# Side-chain substitutions in a minibinder against a STAS domain protein

The target is a STAS domain-containing protein from an Acidobacteriota bacterium.

Target sequence: MGKSRRIMQKVRTPVLIQRLPARFNAGQVRAIMQELQPFLKADRPRVVFDLSQVEEMDAASVDMLLQCMSDASKRDGDVKLVSPSVRAMVILELTQLDRLFEIFESPEEASASFGGPFTASQTEDLLLGLPSASLGHLEAEQA

Starting design, a 90-residue minibinder with four helices: MLEELKRKLKEPLKELKEQYEEVEELTEDEEVEEEMEELIELYKESSAAVLRWFRRQGGALLRRFFRRRGRRRRRSYLSRFFERRRRRRQ

Here is the predicted structure of the unmutated complex.
């Protein structure tokens, strides 16, 4: 009885982590956007682009990132970036997209920055009755 | 607000040109010149795309852009990019 009645099921869209290709340019943008469509049309989309493999970017790739931000923002979602290479980061600084997108060093940091599932999960973890909160140091009990 | 945006988008170009002039004085490497020309062209095309995009957006994303001061997690990547060029000369 402590939980909400409408609870849990798809309360929040999961974080999508999408790794972008080494040649992130006009030749790849259409295919990537097609794959992203169902996620960007969800309620409060939560998208992370992994730039760790990106070696090439052009104006079409910049435009794709902007379009994704528009699509996500219309539904109260967000788009975050992780692990840009040195060249990718130069381009982000030149275009000042680093003022628009939050950029993280790891997918874990980016996912945590969305905040919602962890905050809600923290409460729900207590309701699950898992000794998860006690697992850290109390798991030595089982060993 | 759009005029302020135009001024902000020009700041990185000025920094890029200043960094390039410093490297050019130390070396006359044609690869550095070509790389700089590519970056300037990419900047011009991308800046136009950014301006067109902001004209279509509501104020929330524009306010987010101005509220953020840019990345401070690490040194400017432009500076690091050119530092590598300078070390290669030694």
């Amino acid at each position: 009885m402590g939980k909400s009645r409408r609870i849990m099921q798809k309360v929040r869209t999961p974080v999508l982590i999408q790794r972008l290709p080494a040649r992130f340019n006009a030749g790849q943008v259409r295919a990537i956007m097609q794959e992203l469509q169902p996620f960007l049309k969800a309620d409060r989309p939560r998208v992370v682009f992994d730039l760790s493999q990106v070696e090439e970017m052009d104006a079409a790739s910049v435009d794709m990132l902007l379009q994704c931000m528009s699509d996500a923002s219309k539904r109260d979602g967000d788009v975050k970036l992780v692990s840009p290479s040195v060249r990718a980061m130069v381009i982000l600084e030149l275009t000042q997209l680093d003022r628009l997108f939050e950029i993280f060093e790891s997918p874990e940091e980016a996912s945590a920055s969305f905040g919602g599932p962890f905050t809600a999960s923290q409460t729900e973890d207590l309701l699950l009755g898992l000794p998860s909160a006690s697992l850290g140091h109390l798991e030595a009990e089982q060993a | 607000m759009l005029e302020e945006l135009k001024r902000k988008l020009k700041e990185p170009l000025k920094e890029l040109k200043e960094q390039y002039e410093e490297v050019e004085e130390l070396t006359e490497d044609e690869e550095v010149e070509e790389e700089m020309e590519e970056l300037i062209e990419l900047y011009k095309e991308s800046s136009a795309a950014v301006l067109r995009w902001f004209r279509r957006q509501g104020g929330a994303l524009l306010r987010r852009f101005f509220r953020r001061r840019g990345r401070r997690r690490r040194r400017s990547y432009l500076s690091r990019f050119f530092e590598r060029r300078r070390r290669r000369r030694q």

The site is mostly helical, spanning target residues M57–D78 and V86–E102. Every structure and effect on binding described here comes from computation, not experiment. Each candidate is built on the best design so far and compared with it.

## 1. P12M and V50Y

Under P12M and V50Y, predicted binding is worse. In helix 1, M12 keeps the proline's contacts with target L94 and Q96. In helix 2, tyrosine rests against target L66 and L97, which valine only grazed. Binder K8 loses its backbone hydrogen bond to target Q96, suggesting that the added bulk disturbs the fit.

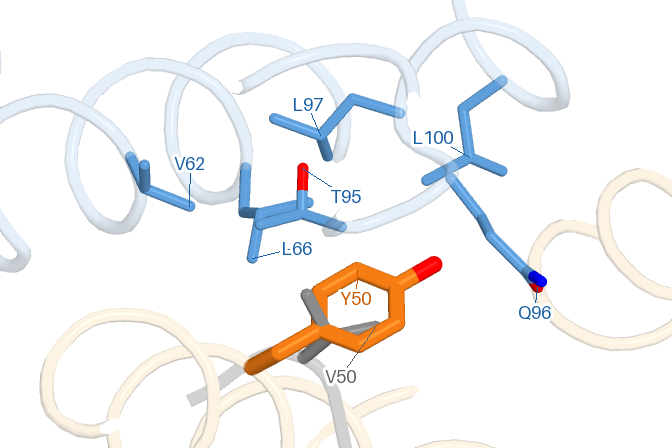
V50Y near target V62, L66, T95 and L97, with the old side chain gray, the new one orange and target residues blue. Here and below, any dashes link polar atoms that lie close in one sampled model; the discussion ignores those that don't recur across predictions.

## 2. L42I and W53F

If L42I and W53F are made in helix 2, the binder is expected to bind better. I42 still meets target D58 and I91. F53 gives up tryptophan's hydrogen bonds to target S70 and the L66 backbone, yet covers the same L66, M69, S70 and L100. A smaller nonpolar ring may suit this largely hydrophobic patch, although neither substitution is tested alone. Both are carried forward.

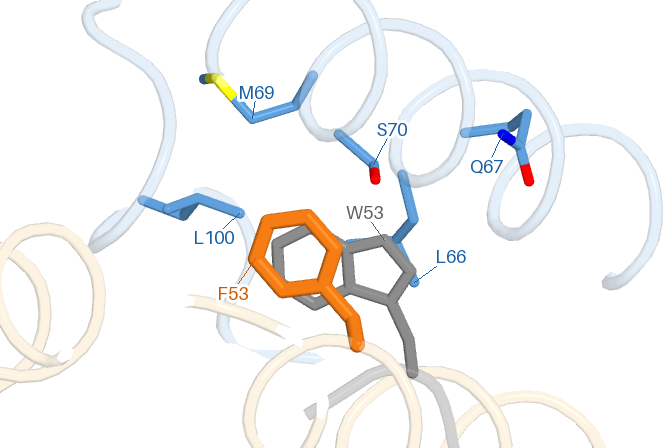
W53F beside target L66, M69, S70 and L100.

## 3. K8Q and L78N

K8Q with L78N is likely neutral for binding. In helix 1, glutamine replaces a like-charge approach to target R99 with a hydrogen bond. In helix 4, asparagine loses leucine's contact with target V90 and its backbone hydrogen bond to E93. Gain and loss may cancel, and neither substitution is kept.

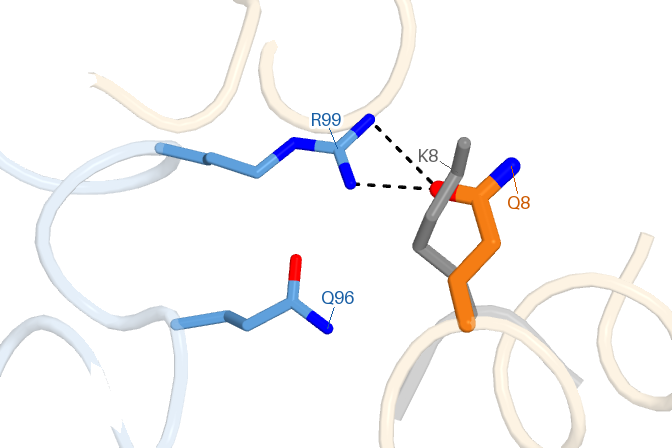
K8Q near target Q96 and R99.

## 4. K8E, I40L, F65Y and G70P

With K8E, I40L, F65Y and G70P, modelled binding is about the same. E8 forms a salt bridge with target R99 but loses the backbone hydrogen bond to Q96. In helix 3, Y65 adds hydrogen bonds to both residues, and the loop residue P70 settles against target R99. Binder position 40 makes no lasting contact either way. The new interactions bring no clear net gain, and the set is dropped.

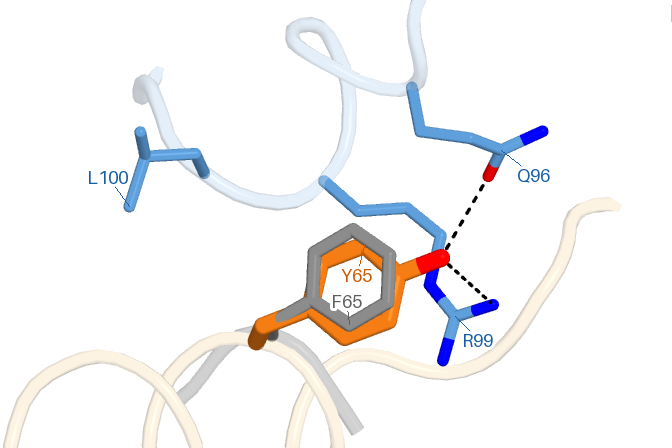
F65Y beside target Q96, R99 and L100.

## 5. R68Y and Y77L

Given R68Y and Y77L, the binder should bind about equally well in the model. In the loop after helix 3, tyrosine forfeits arginine's salt bridge to target E102 and hydrogen bonds with R99 and L100. In helix 4, L77 retains contact with target M89 and E93 but loses a backbone hydrogen bond. The contacts do not explain why these losses are tolerated. The best design so far stands.

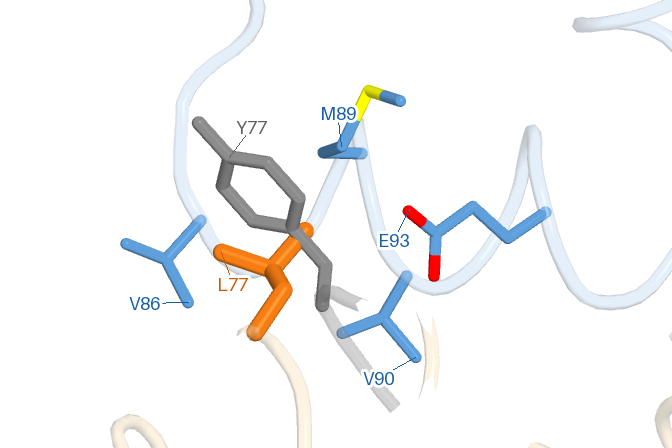
Y77L near target V86, M89, V90 and E93.

## 6. L9I, E38Q, F65V and R84K

Together, L9I, E38Q, F65V and R84K are likely detrimental to binding. Q38 in helix 2 loses the salt bridge to target R87. V65 touches target R99 and L100 but lacks the ring's contact with Q96 and the backbone hydrogen bond to R99. In helix 1, residue 9 shifts from target Q96 to T95, while position 84 in helix 4 contributes little either way. The lost charge pair and ring are plausible causes.

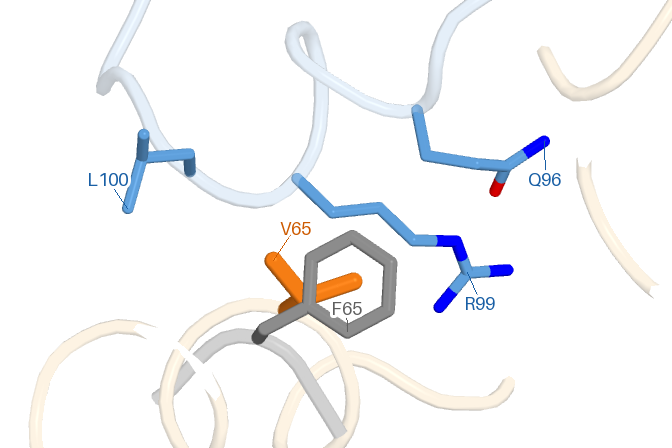
F65V beside target Q96, R99 and L100.

## 7. S46W and F81W

Under S46W and F81W, computed binding is far worse. S46 in helix 2 fits against target V62 and T95, whereas tryptophan also reaches M57, D58, A59 and I91. Binder F53 meanwhile loses target M69 and L100, so the large ring may be wedging the helix out of place. In helix 4, W81 loses phenylalanine's contact with target V90.

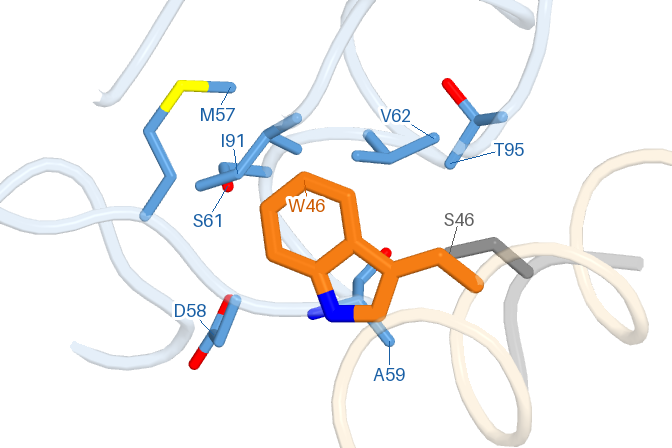
S46W among target M57, D58, A59, V62, I91 and T95.

## 8. L39E and F65Y

If L39E and F65Y are made, the binder is predicted to bind better. In helix 2, E39 trades hydrophobic contact with target V90 and L94 for a salt bridge to R87. Binder E38 loses its own bridge to that arginine, while binder Y43 gains a hydrogen bond to it. Y65 stays against target Q96 and R99 and now hydrogen-bonds to the T95 backbone. F65Y also appeared in the neutral candidate 4, so its benefit, if any, may depend on context. Both substitutions are retained.

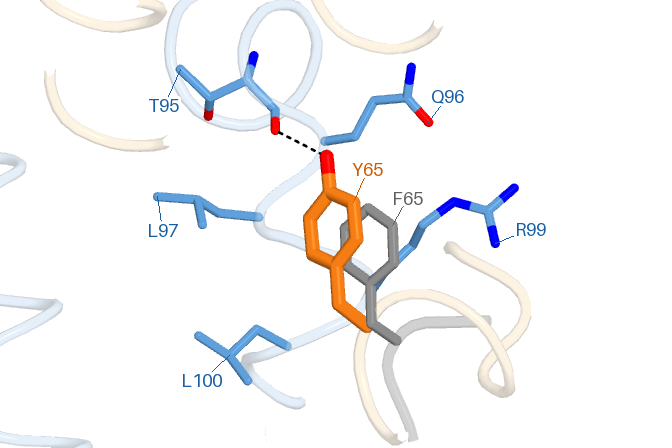
F65Y near target T95, Q96, L97 and R99.

## 9. L61M and G70P

L61M with G70P is likely detrimental to binding. L61 in helix 3 spans target M69, S73 and L100, but methionine holds only M69, suggesting that branched leucine fits better. P70 again meets target R99, which glycine hardly reached. Elsewhere, binder Y43 loses target R87 and V90.

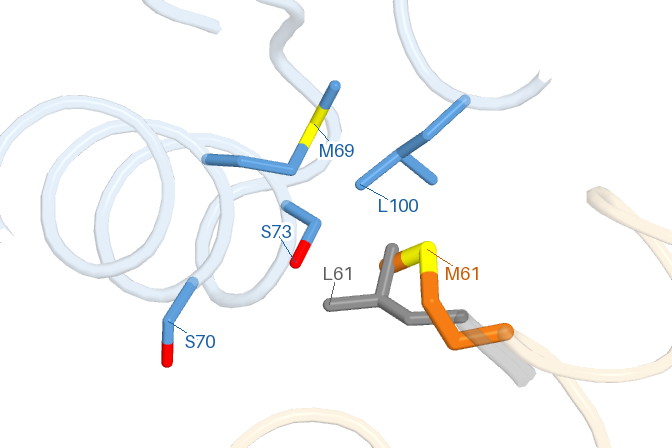
L61M near target M69, S70, S73 and L100.

## 10. R52T, L61V, R73N and R87K

With R52T, L61V, R73N and R87K in the binder, predicted binding is far worse. Salt bridges disappear from helix 2 (binder R52 to target D63) and helix 4 (binder R87 to target E55). V61, probably too short, loses all of leucine's steady contacts. Loop position 73 only brushes target E93 before and after. Any of the three losses could contribute.

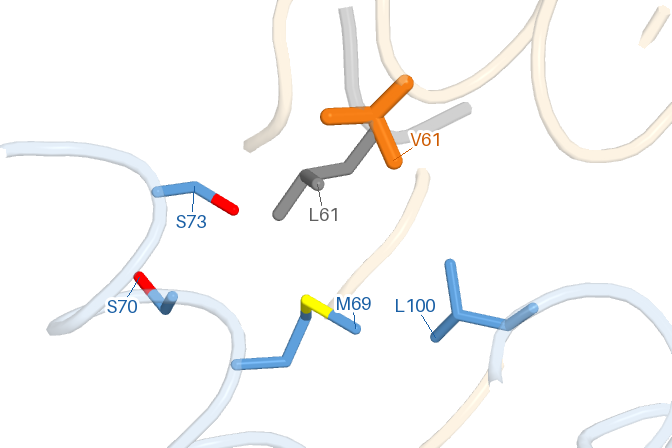
L61V near target M69, S70, S73 and L100.

## 11. R7E, G70P, L78I and R84Q

Once R7E, G70P, L78I and R84Q are made, the binder is expected to bind better. In helix 4, Q84 preserves contact with target V86 and R87 and removes a positive charge close to the latter, at the cost of a hydrogen bond to the E55 backbone. P70 rests on target R99, while binder positions 7 and 78 have no lasting contacts. Relieved repulsion is a plausible explanation, as G70P has also accompanied neutral and worse predictions. All four are carried forward.

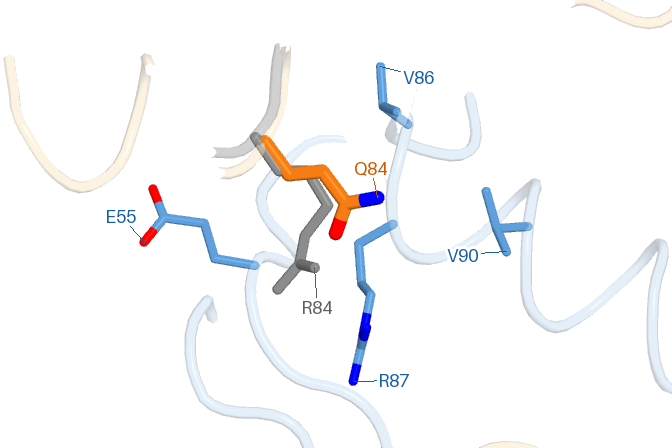
R84Q near target E55, V86, R87 and V90.

## 12. K8E and A49K

K8E with A49K is likely very detrimental to binding. E8 loses lysine's contacts with target Q96 and R99 and forms no salt bridge this time. K49 in helix 2, like alanine, only skims target D63 and L66. The binder shifts on the target, pulling its P12 and L16 off target L94. Since candidate 4 tolerated K8E, crowding by the long lysine is a possible, unproven cause.

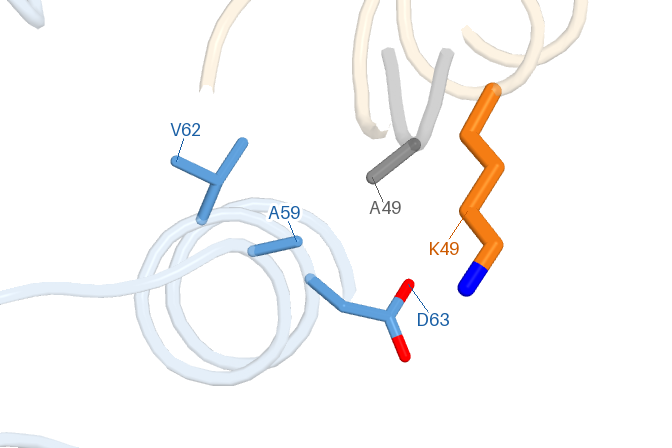
A49K near target A59, V62 and D63.

## 13. E39Y and L51I

Under E39Y and L51I, both in helix 2, modelled binding is far worse. Y39 lies across target R87, V90, I91 and L94, but the salt bridge is gone, and binder Y43 loses its hold on target R87. Position 51 stays out of steady contact. Broader coverage apparently cannot replace the charge pair and its neighboring hydrogen bond.

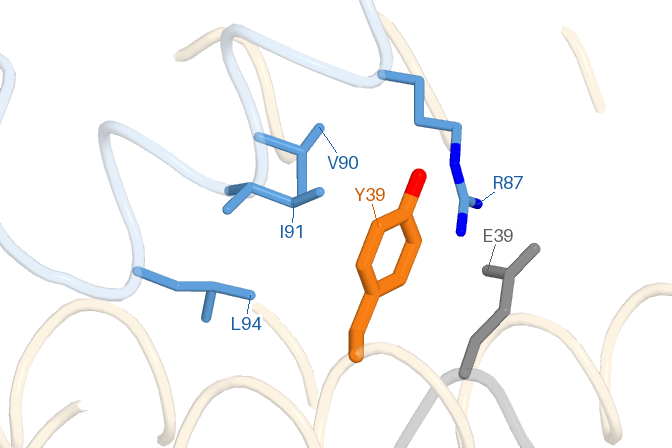
E39Y against target R87, V90, I91 and L94.

## 14. E39Y and S76T

If E39Y and S76T are made, the binder is predicted to bind far worse. Y39 now hydrogen-bonds to target R87, yet the salt bridge and binder Y43's contacts with that residue are again lost. T76, in the loop before helix 4, gains only a faint contact with target E93. The same outcome with two different peripheral partners implicates E39Y.

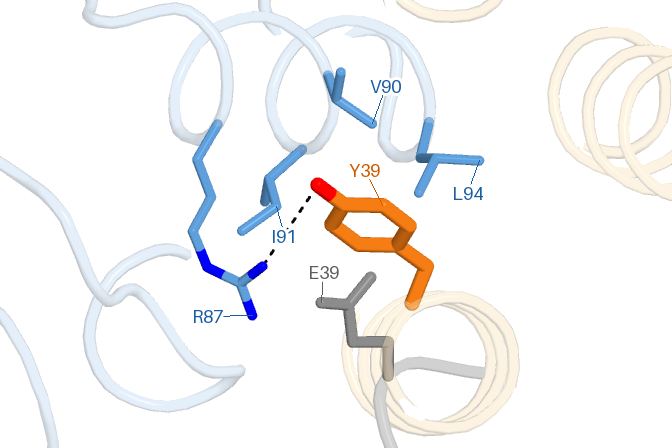
E39Y beside target R87, V90, I91 and L94.

## 15. E45D, F53I, R69T and P70N

Together, E45D, F53I, R69T and P70N are likely very detrimental to binding. I53 keeps target L66 but exchanges S70 for D63, perhaps a poor neighbor for a nonpolar side chain. In the loop, N70 leaves target R99 as T69 moves against it. Position 45 in helix 2 remains marginal, near target A59. Binder Y43 also loses target R87, so the cause cannot be assigned to one position.

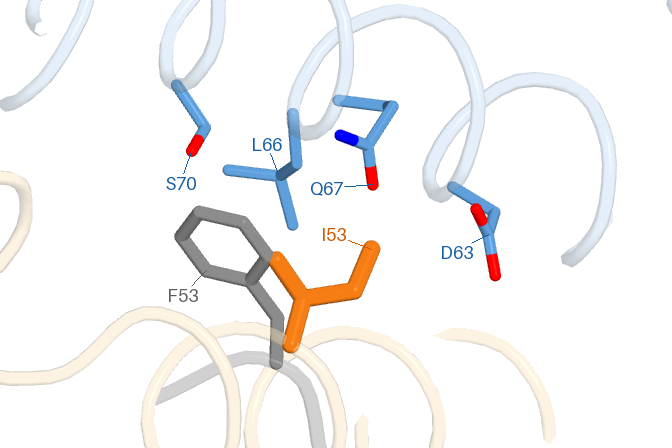
F53I near target D63, L66, Q67 and S70.

## 16. A49L, L61F, Y65F and E83D

With A49L, L61F, Y65F and E83D, computed binding is worse. F65 loses the hydrogen bond to the target T95 backbone and the contact with L97. F61 adds target S73 to M69 and L100, and L49 presses on target A59 and D63, which alanine only grazed. Position 83 in helix 4 stays marginal. The missing hydroxyl or the added bulk could be responsible.

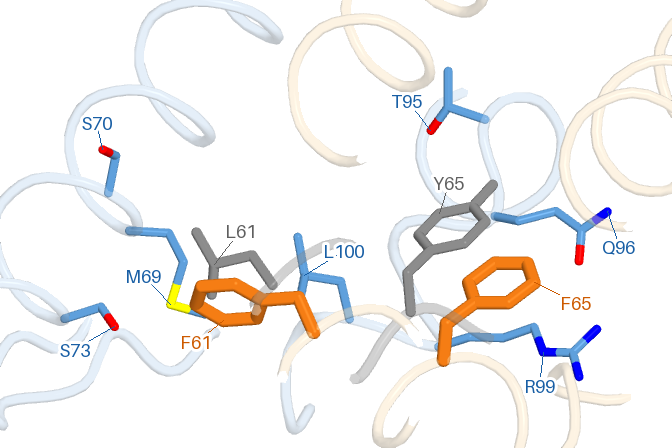
Y65F and L61F near target M69, S73, T95, Q96, R99 and L100.

## What the predictions favor

The best design overall is candidate 11, which carries R7E, L39E, L42I, W53F, F65Y, G70P, L78I and R84Q. Its modelled interface is confident, and its predicted binding is far better than that of the starting design.

Final sequence: MLEELKEKLKEPLKELKEQYEEVEELTEDEEVEEEMEEEIEIYKESSAAVLRFFRRQGGALLRRYFRRRPRRRRRSYISRFFEQRRRRRQ

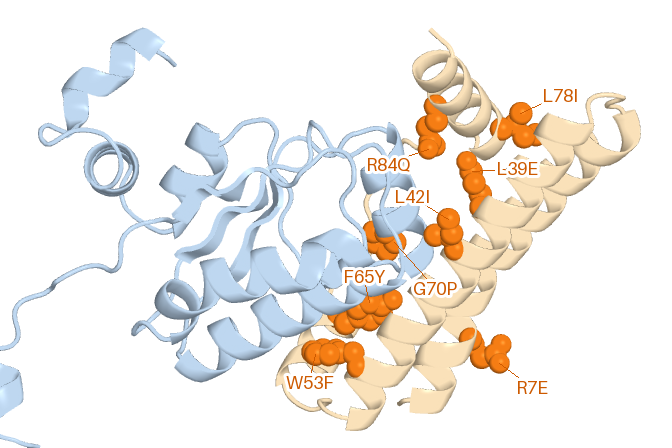
The final complex, with the target pale blue, the binder pale orange and side chains that differ from the start as orange spheres.

The predictions favor nonpolar side chains of matched size on the target's hydrophobic patches: binder F53 at target L66, binder L61 at target M69 and L100, and binder P12, L16, Y43 and Y77 around target L94. Around target R87, they favor an acidic binder residue 39, a hydrogen-bonding tyrosine at 43 and an uncharged residue at 84. Along target T95–R99, they favor binder Y65, which offers both a ring and a hydroxyl, with binder P70 nearby.

The clearest substitution to avoid is tyrosine in place of binder E39. More tentatively, because these changes came in combinations, the predictions disfavor enlarging binder positions 46, 49 and 50, replacing L61, or removing the rings at 53 and 65. Touching more target residues does not by itself improve predicted binding.